How does an antibody grip a surface where exposed hydrophobic side chains sit among acids, amides and glycine-rich loops? It has to cover the greasy parts while finding partners for the polar groups it takes away from water. That is the problem posed by this helix-and-loop site on Scytalone dehydratase-like protein Arp1. All the structures and binding outcomes here come from a model, and none has been measured.

The target sequence is: MPAKVTPEDALYLSAIAFDWADSFDTKSANGQDWDRLRQILAPILNVDYSFLSGPRDESMTAEDFIAFASGENMLGSSLIDTQHLIGASKYNWISETVVQGAHQVRAAHQKYTDSTKATVEAKGHGHALVYIKYSKTGGEWKLCGIKPTMYWSEYNIAKIWGHGG

The starting antibody Fv is: VH: EVQLVESGGGLVQPGGSLRLSCAASGFSLRYYLMSWVRQAPGKGLEWVANIQDYFGNKYYLDSLKGRFTISRDNAKNSLYLQMNSLRAEDTAVYYCARDPRGNKRFFYPWGQGTLVTVSS VL: DIQMTQSPSSLSASVGDRVTITCRASQGDSLYLAWYQQKPGKAPKLLLYAADKLQSGVPSRFSGSGSGTDFTLTISSLQPEDFATYYCQQFDNNRFTFGQGTKVEIK

In silico complex, binder last:
Amino acid sequence: MPAKVTPEDALYLSAIAFDWADSFDTKSANGQDWDRLRQILAPILNVDYSFLSGPRDESMTAEDFIAFASGENMLGSSLIDTQHLIGASKYNWISETVVQGAHQVRAAHQKYTDSTKATVEAKGHGHALVYIKYSKTGGEWKLCGIKPTMYWSEYNIAKIWGHGG
Amino acid sequence: EVQLVESGGGLVQPGGSLRLSCAASGFSLRYYLMSWVRQAPGKGLEWVANIQDYFGNKYYLDSLKGRFTISRDNAKNSLYLQMNSLRAEDTAVYYCARDPRGNKRFFYPWGQGTLVTVSS
Amino acid sequence: DIQMTQSPSSLSASVGDRVTITCRASQGDSLYLAWYQQKPGKAPKLLLYAADKLQSGVPSRFSGSGSGTDFTLTISSLQPEDFATYYCQQFDNNRFTFGQGTKVEIK
């Protein structure tokens, strides 16, 4: 019988999932805090954003992942506001050292025409199951893989990602 | 360590063509905004072109559009600048530069530069 | 199109002086405002980003301020190694623009 993820581990993994989501959503006068995202990443990740026309890279470095995610034609744009709502999550051991979380996610996106944010150019919302892999690196749980799968999207998500210009 | 090395500069006649290369190491350039920046002798810095992030959108200094083309080869981890119909005012040191942060715009690191001289 | 104006074009100062260089950018986000130092024969070196954030390894005598259209680079106590040309840089509409530069000469 495969071991169950303990409640203590599940709580800690849920905090990592929140930090992942909120790293995109919370902005200050200085923009997003990408160091917060860096702190929860393993050094090497298995990334599969191919469903969303993004990279598929089985050994992507954490710095390269942050560079992708923070791109001007991705969620690092000052013209895009987001909210990634995490619903129910399920955690399973997939090996002796790796836990996979299946996370219900609704990701709302709104793009403005300019920095005044007075006029909305586009909306795009995803309804997804996001698979996140977690492993211990240096005695702490870290995000070591991510694969979004989308059930469906609303409005014009294609205008949000990859099509800035 | 993160490093950029330009090559391909040299002497070329007006109306000629030249292709500059920039070899990147220590990171996968396909995920970053990469730029060419030039500096004519005794003059200031002038941004030339960029290729942005994973999706690869390209932007140029307006006066150079149609003559210069930025590109990259992800398998070779290299950035290129194809320069056509060269003029004397294109004489400059050409730098390759990386923008490491998507929501803040600055260049780090820079390459050492490669000199292009356009004269008859 | 961003109009970038640096002042002064050049200056001379003594070791220990406080030096101020200004940059006016007609538009753009202060998160995109950066400052560079360039010594003869060398590539530019990043000093500050996001108008006032000091790059790792840059001495604390360098500081930045400003918002909107007016930005300032300050060297609180000029050192002999600070002889160089300084550039501001802005980004807007997917394009970068540099100021024309300020040459700092040590008396």
């Amino acid at each position: 019988m495969p071991a169950k993820v303990t409640p203590e581990d599940a709580l800690y993994l849920s905090a990592i999932a929140f930090d992942w989501a909120d790293s995109f959503d919370t902005k200050s006068a200085n923009g997003q805090d990408w160091d917060r995202l860096r702190q929860i990443l393993a050094p090497i990740l298995n990334v599969d954003y191919s469903f969303l026309s993004g990279p598929r890279d089985e050994s992507m470095t954490a710095e390269d992942f942050i560079a992708f995610a923070s791109g001007e034609n991705m969620l690092g744009s000052s013209l895009i506001d987001t909210q990634h709502l995490i619903g129910a999550s399920k955690y399973n051991w997939i090996s002796e050292t790796v836990v996979q979380g299946a996370h219900q996610v609704r990701a709302a996106h709104q793009k403005y025409t300019d920095s005044t944010k007075a006029t909305v150019e586009a909306k795009g919302h995803g309804h997804a199951l996001v698979y996140i892999k977690y492993s211990k690196t240096g005695g702490e749980w870290k995000l070591c893989g991510i694969k979004p799968t989308m059930y469906w999207s609303e409005y014009n998500i294609a205008k949000i990602w990859g099509h800035g210009g | 360590e993160v490093q950029l090395v330009e090559s391909g500069g040299g002497l070329v006649q007006p109306g000629g063509s030249l292709r500059l290369s920039c070899a990147a190491s220590g990171f996968s350039l396909r995920y970053y905004l990469m730029s060419w920046v030039r500096q004519a002798p005794g003059k200031g810095l002038e941004w030339v072109a960029n290729i942005q992030d994973y999706f690869g959108n390209k932007y140029y200094l307006d006066s150079l559009k149609g003559r210069f083309t930025i590109s990259r080869d992800n398998a070779k981890n290299s950035l290129y600048l194809q320069m056509n119909s060269l003029r004397a005012e294109d004489t400059a040191v050409y730098y390759c530069a990386r923008d490491p942060r998507g929501n803040k715009r600055f260049f780090y690191p820079w390459g050492q530069g490669t000199l292009v001289t356009v004269s008859s | 199109d961003i109009q970038m104006t640096q002042s002064p074009s050049s200056l001379s100062a003594s070791v220990g002086d406080r030096v101020t260089i200004t940059c006016r950018a007609s538009q753009g986000d202060s998160l995109y405002l950066a400052w560079y130092q360039q010594k003869p024969g060398k590539a530019p070196k990043l000093l500050l980003y996001a108008a006032d954030k000091l790059q790792s390894g840059v001495p604390s005598r360098f500081s930045g301020s400003g918002s909107g259209t007016d930005f300032t680079l300050t060297i609180s106590s000029l050192q002999p190694e600070d002889f160089a040309t300084y550039y501001c840089q802005q980004f807007d509409n997917n394009r970068f623009t540099f100021g024309q530069g300020t040459k700092v000469e040590i008396k």

HC and LC mark the antibody's heavy and light chains, each numbered sequentially. At the outset, HC CDR-H1 lies against the target helix bearing D64 and A67, CDR-H2 meets target F68 and nearby loops, and CDR-H3 reaches target W34 and S70. This design is the current lead as we begin.

HC Y32W + HC R101P is predicted to bind better. Tryptophan keeps the tyrosine's hydrogen bond to target D64 and its contact with A67, and also reaches E63. HC R101 had a salt bridge to target D35 but sat near the like charge of R38, whereas proline rests against target I66 and A67. Broader helix coverage and relief of repulsion could both contribute. The pair is carried forward into the current lead.

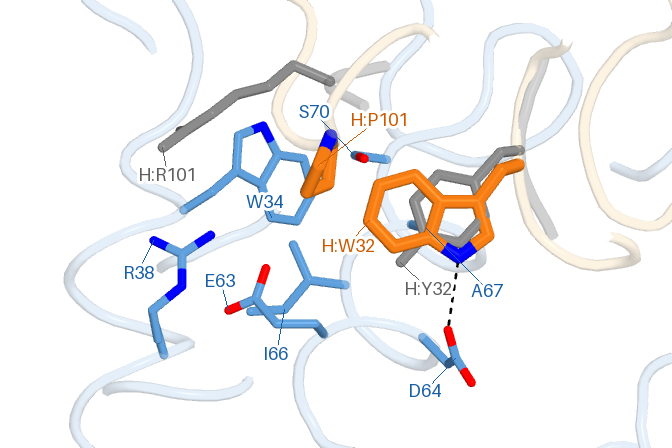
HC Y32W + HC R101P near target R38, E63, D64, I66 and A67, with old side chains in gray, new ones in orange and target residues in blue. In every panel, a dashed line is a polar contact in that particular model; the text counts only contacts that most of the models share.

With HC Y54S + HC F55R, predicted affinity decreases sharply. HC Y54 lay against target G54, P55 and F68 and hydrogen-bonded to the G54 backbone, while HC F55 touched target F68, N73 and G162. Both replacements only graze the target, and the pose shifts. Small or charged side chains probably cover this hydrophobic patch poorly.

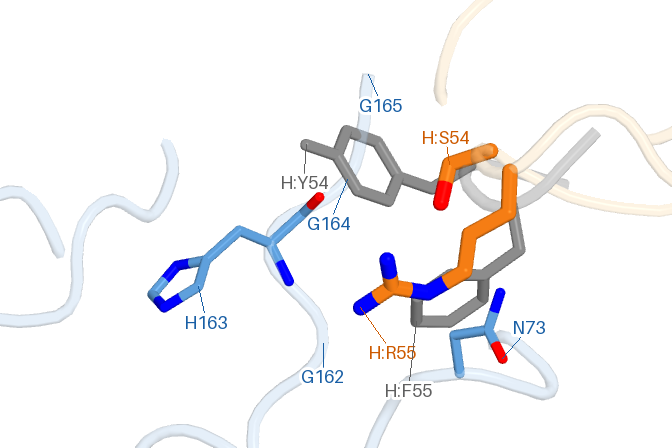
HC Y54S + HC F55R near target N73 and G162, with the old binder laid onto the new pose.

HC Y54L + LC K53T is much less likely to bind, by the model. No reliable pose emerges, so there are no new contacts to inspect. LC K53 only brushed target N30, making HC Y54 the stronger suspect: leucine is hydrophobic but lacks tyrosine's flat ring and hydroxyl.

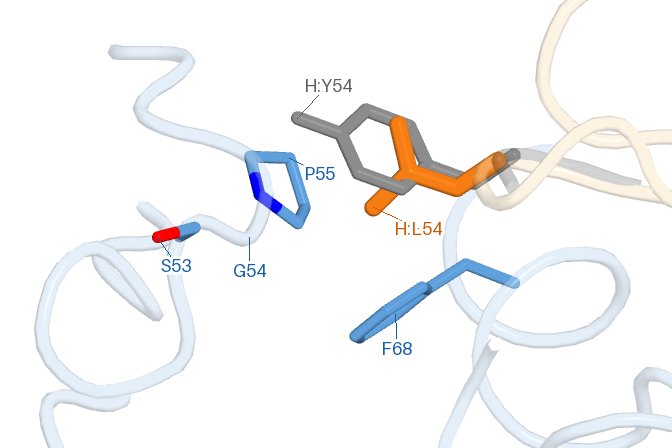
HC Y54L near target G54, P55 and F68.

Next, HC Q52E + HC R105F is far inferior by the score. The glutamate gains a hydrogen bond to target N73. Phenylalanine rests against target E72, but gives up arginine's salt bridge to that acid and its hydrogen bond to the S70 backbone. HC N103 also loses its bond to target Q32. A ring seems a poor substitute for a positive charge here.

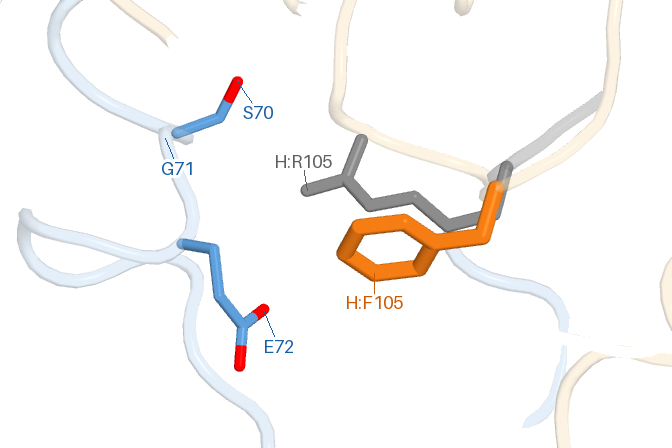
HC R105F near target S70, G71 and E72.

The pairing HC F55L + HC N103G is predicted to be harmful. Leucine touches target N73, M74 and G162 but misses F68, the phenylalanine's aromatic partner. Glycine has no side chain to replace the asparagine's hydrogen bonds to target Q32 and the G76 backbone. Either loss could explain the result.

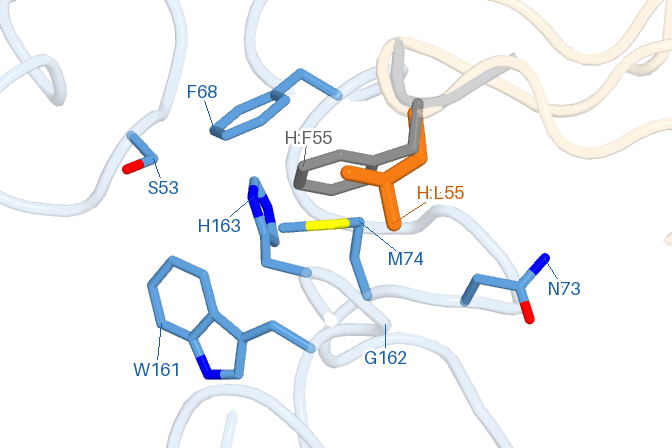
HC F55L near target F68, N73, M74 and G162.

For HC Y59F + LC F91M, predicted affinity decreases. HC position 59 makes no consistent target contact with either ring. LC F91 lay against target E72, a contact methionine does not keep, and HC N103 loses its bonds to target Q32 and G76. The LC ring may help support the neighboring heavy-chain loop.

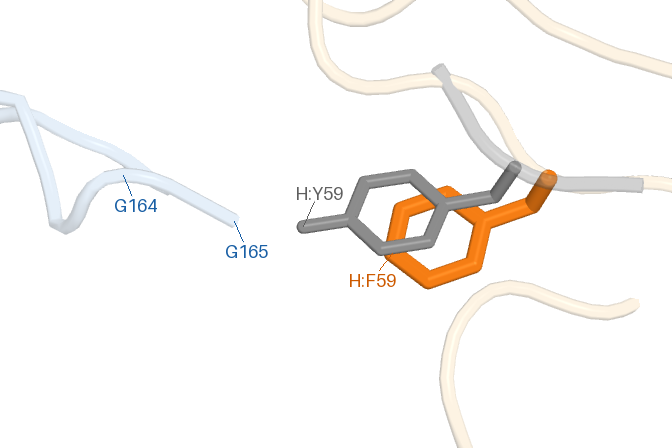
HC Y59F near target G164 and G165.

HC Y54D + LC L31S is predicted to bind much worse, and the model cannot place it with confidence. The mutations remove the HC ring beside target P55 and F68 and the LC leucine against target N30. Aspartate is short and costly to bury, so it is probably ill suited to the tyrosine's place.

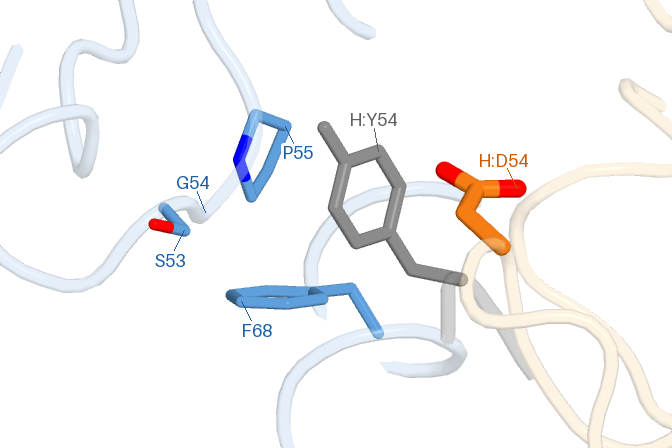
HC Y54D near target G54, P55 and F68, with the variant laid onto the earlier design's pose.

The model rates HC F55N + HC Y59H as far less likely to bind. Asparagine merely skims target N73, leaving the phenylalanine's F68 and G162 contacts unfilled, while HC position 59 still has no steady partner. HC P101, G102 and N103 each lose a contact too, suggesting that a change in CDR-H2 can unsettle CDR-H3.

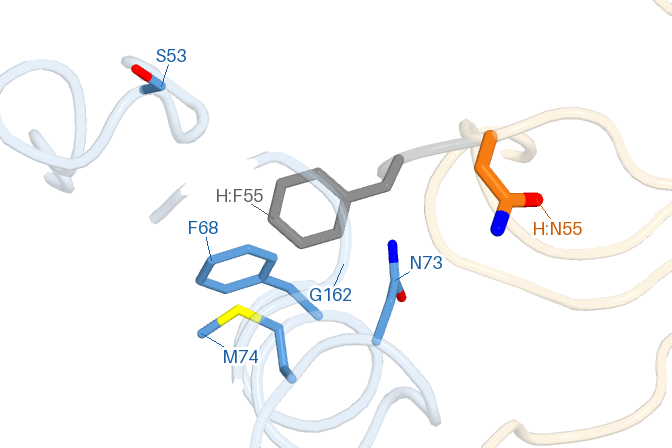
HC F55N near target F68, N73 and G162.

With HC S28N + HC D99L, predicted affinity increases. The serine's hydrogen bonds to target D64 give way to a glancing contact, and neither residue at HC position 99 steadily touches the target. Elsewhere, HC N103 gains contact with target G31 and a bond to the Q32 backbone, while CDR-H2 loses some contacts with target N73. The mutated residues' own contacts do not explain the gain, though leucine might help shape CDR-H3 from within. Both mutations join the current lead.

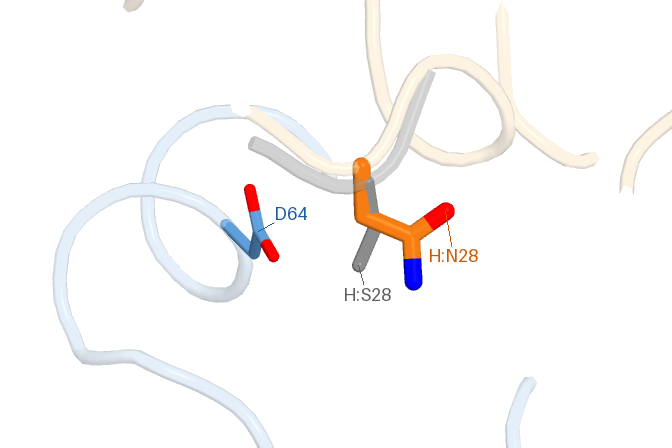
HC S28N beside target D64.

HC F55N + HC G102L is predicted to be very harmful, and yields no trustworthy pose. In the current lead, HC F55 covers target G54, F68, M74 and G162, and the HC G102 backbone hydrogen-bonds to target S70. Leucine may crowd that close approach, although losing the ring could be enough by itself.

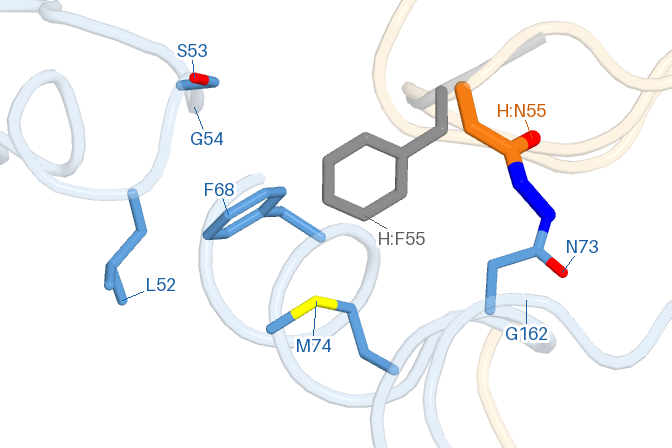
HC F55N near target G54, F68, M74 and G162.

By the score, HC D53L + HC N57S is greatly inferior. Leucine loses the aspartate's hydrogen bond to target N73. Serine, replacing a loosely engaged asparagine, bonds to target N73 and the G164 backbone, but HC F55 comes away from target F68 and G162. The new hydrogen bonds apparently do not make up for what is lost.

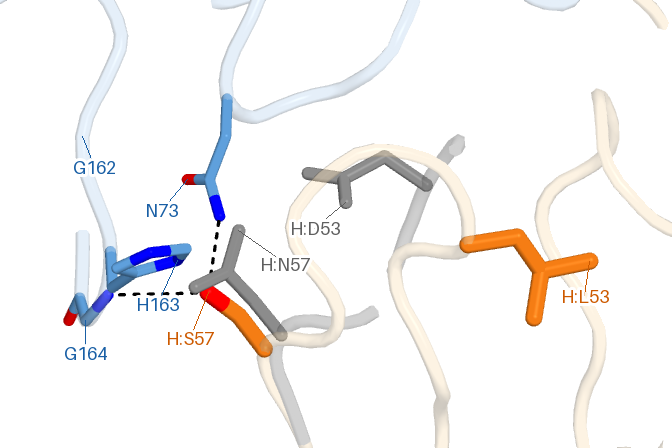
HC D53L + HC N57S near target N73, G162, H163 and G164.

HC Y31N + HC F55L is predicted to bind far worse, with no dependable pose. HC Y31 spanned target P55, M60, D64 and F68 and hydrogen-bonded to D57, a reach asparagine is unlikely to match. Both rings removed here touched target F68, so the patch probably loses cover from two sides.

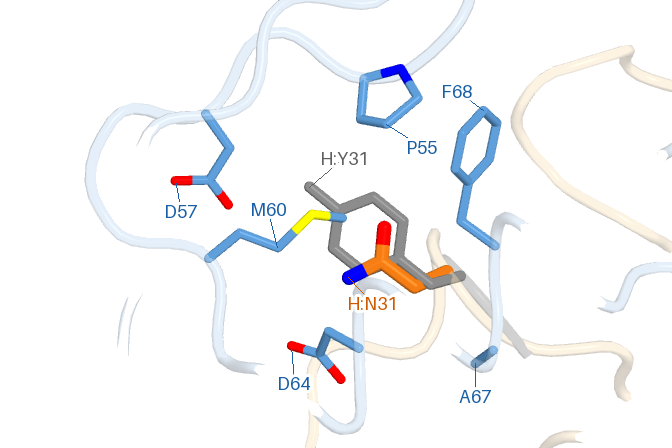
HC Y31N near target P55, D57, M60, D64 and F68.

Predicted affinity decreases steeply with HC Y31F + HC G102P. Phenylalanine retains target P55, M60 and D64 but loses F68 and, lacking a hydroxyl, the bond to D57. Proline touches target W34, but the glycine's backbone bond to S70 disappears, as do hydrogen bonds from HC N103 and R105. Proline may distort the loop, so the missing hydroxyl cannot take all the blame.

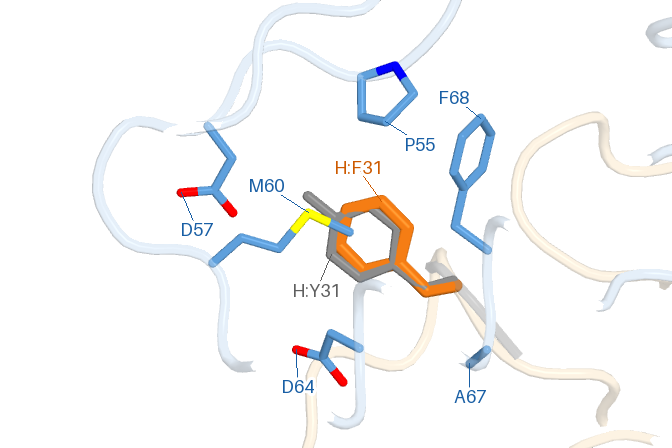
HC Y31F near target P55, D57, M60, D64 and F68.

HC Y31K + LC N94Y is much less likely to bind, according to the model, which finds no convincing pose. LC N94 only grazed target E72 and G165. Lysine might seem a match for target D57 and D64, but its flexible chain probably cannot replace a ring across P55, M60 and F68. The bulkier LC residue could also interfere.

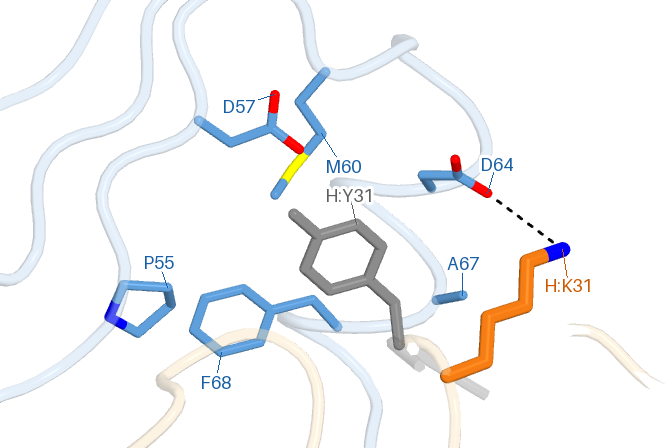
HC Y31K near target P55, D57, M60, D64 and F68.

The best design overall carries HC S28N + HC Y32W + HC D99L + HC R101P. It is predicted to bind far better than the start, with a confidently modelled interface.

Its sequence is: VH: EVQLVESGGGLVQPGGSLRLSCAASGFNLRYWLMSWVRQAPGKGLEWVANIQDYFGNKYYLDSLKGRFTISRDNAKNSLYLQMNSLRAEDTAVYYCARLPPGNKRFFYPWGQGTLVTVSS VL: DIQMTQSPSSLSASVGDRVTITCRASQGDSLYLAWYQQKPGKAPKLLLYAADKLQSGVPSRFSGSGSGTDFTLTISSLQPEDFATYYCQQFDNNRFTFGQGTKVEIK

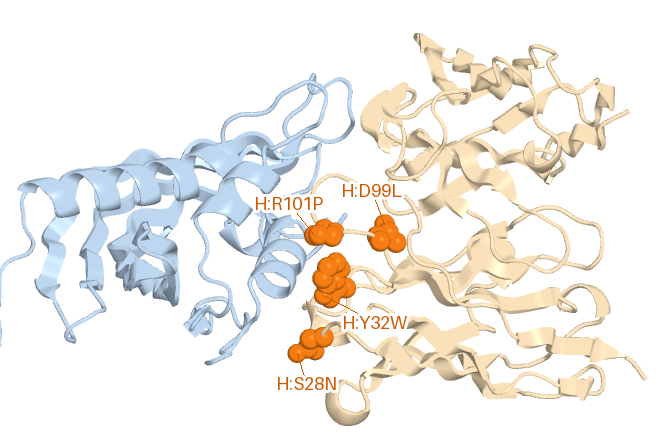
The final complex, with the target in pale blue, the binder in pale orange and side chains that differ from the start as orange spheres.

Because mutations came in pairs, the preferences at single positions are inferences. The predictions favor an aromatic cluster around target P55 and F68: tyrosine at HC 31, also bonding to target D57, tyrosine at HC 54 and phenylalanine at HC 55. Along the target helix from E63 to A67, they favor tryptophan at HC 32 together with proline at HC 101, leaving no arginine there to face target R38. Asparagine at HC 28 and leucine at HC 99 are favored as a pair, perhaps indirectly.

The polar rim appears to want specific partners: HC D53 for target N73, a glycine backbone at HC 102 for S70, HC N103 for Q32, W34 and G76, and HC R105 for E72. LC L31, Y32 and F91 complete the edge at target N30, S78 and E72. The predictions argue against aliphatic or polar replacements for the three central rings, against crowding HC 102, and against trading established packing or a salt bridge for an extra hydrogen bond.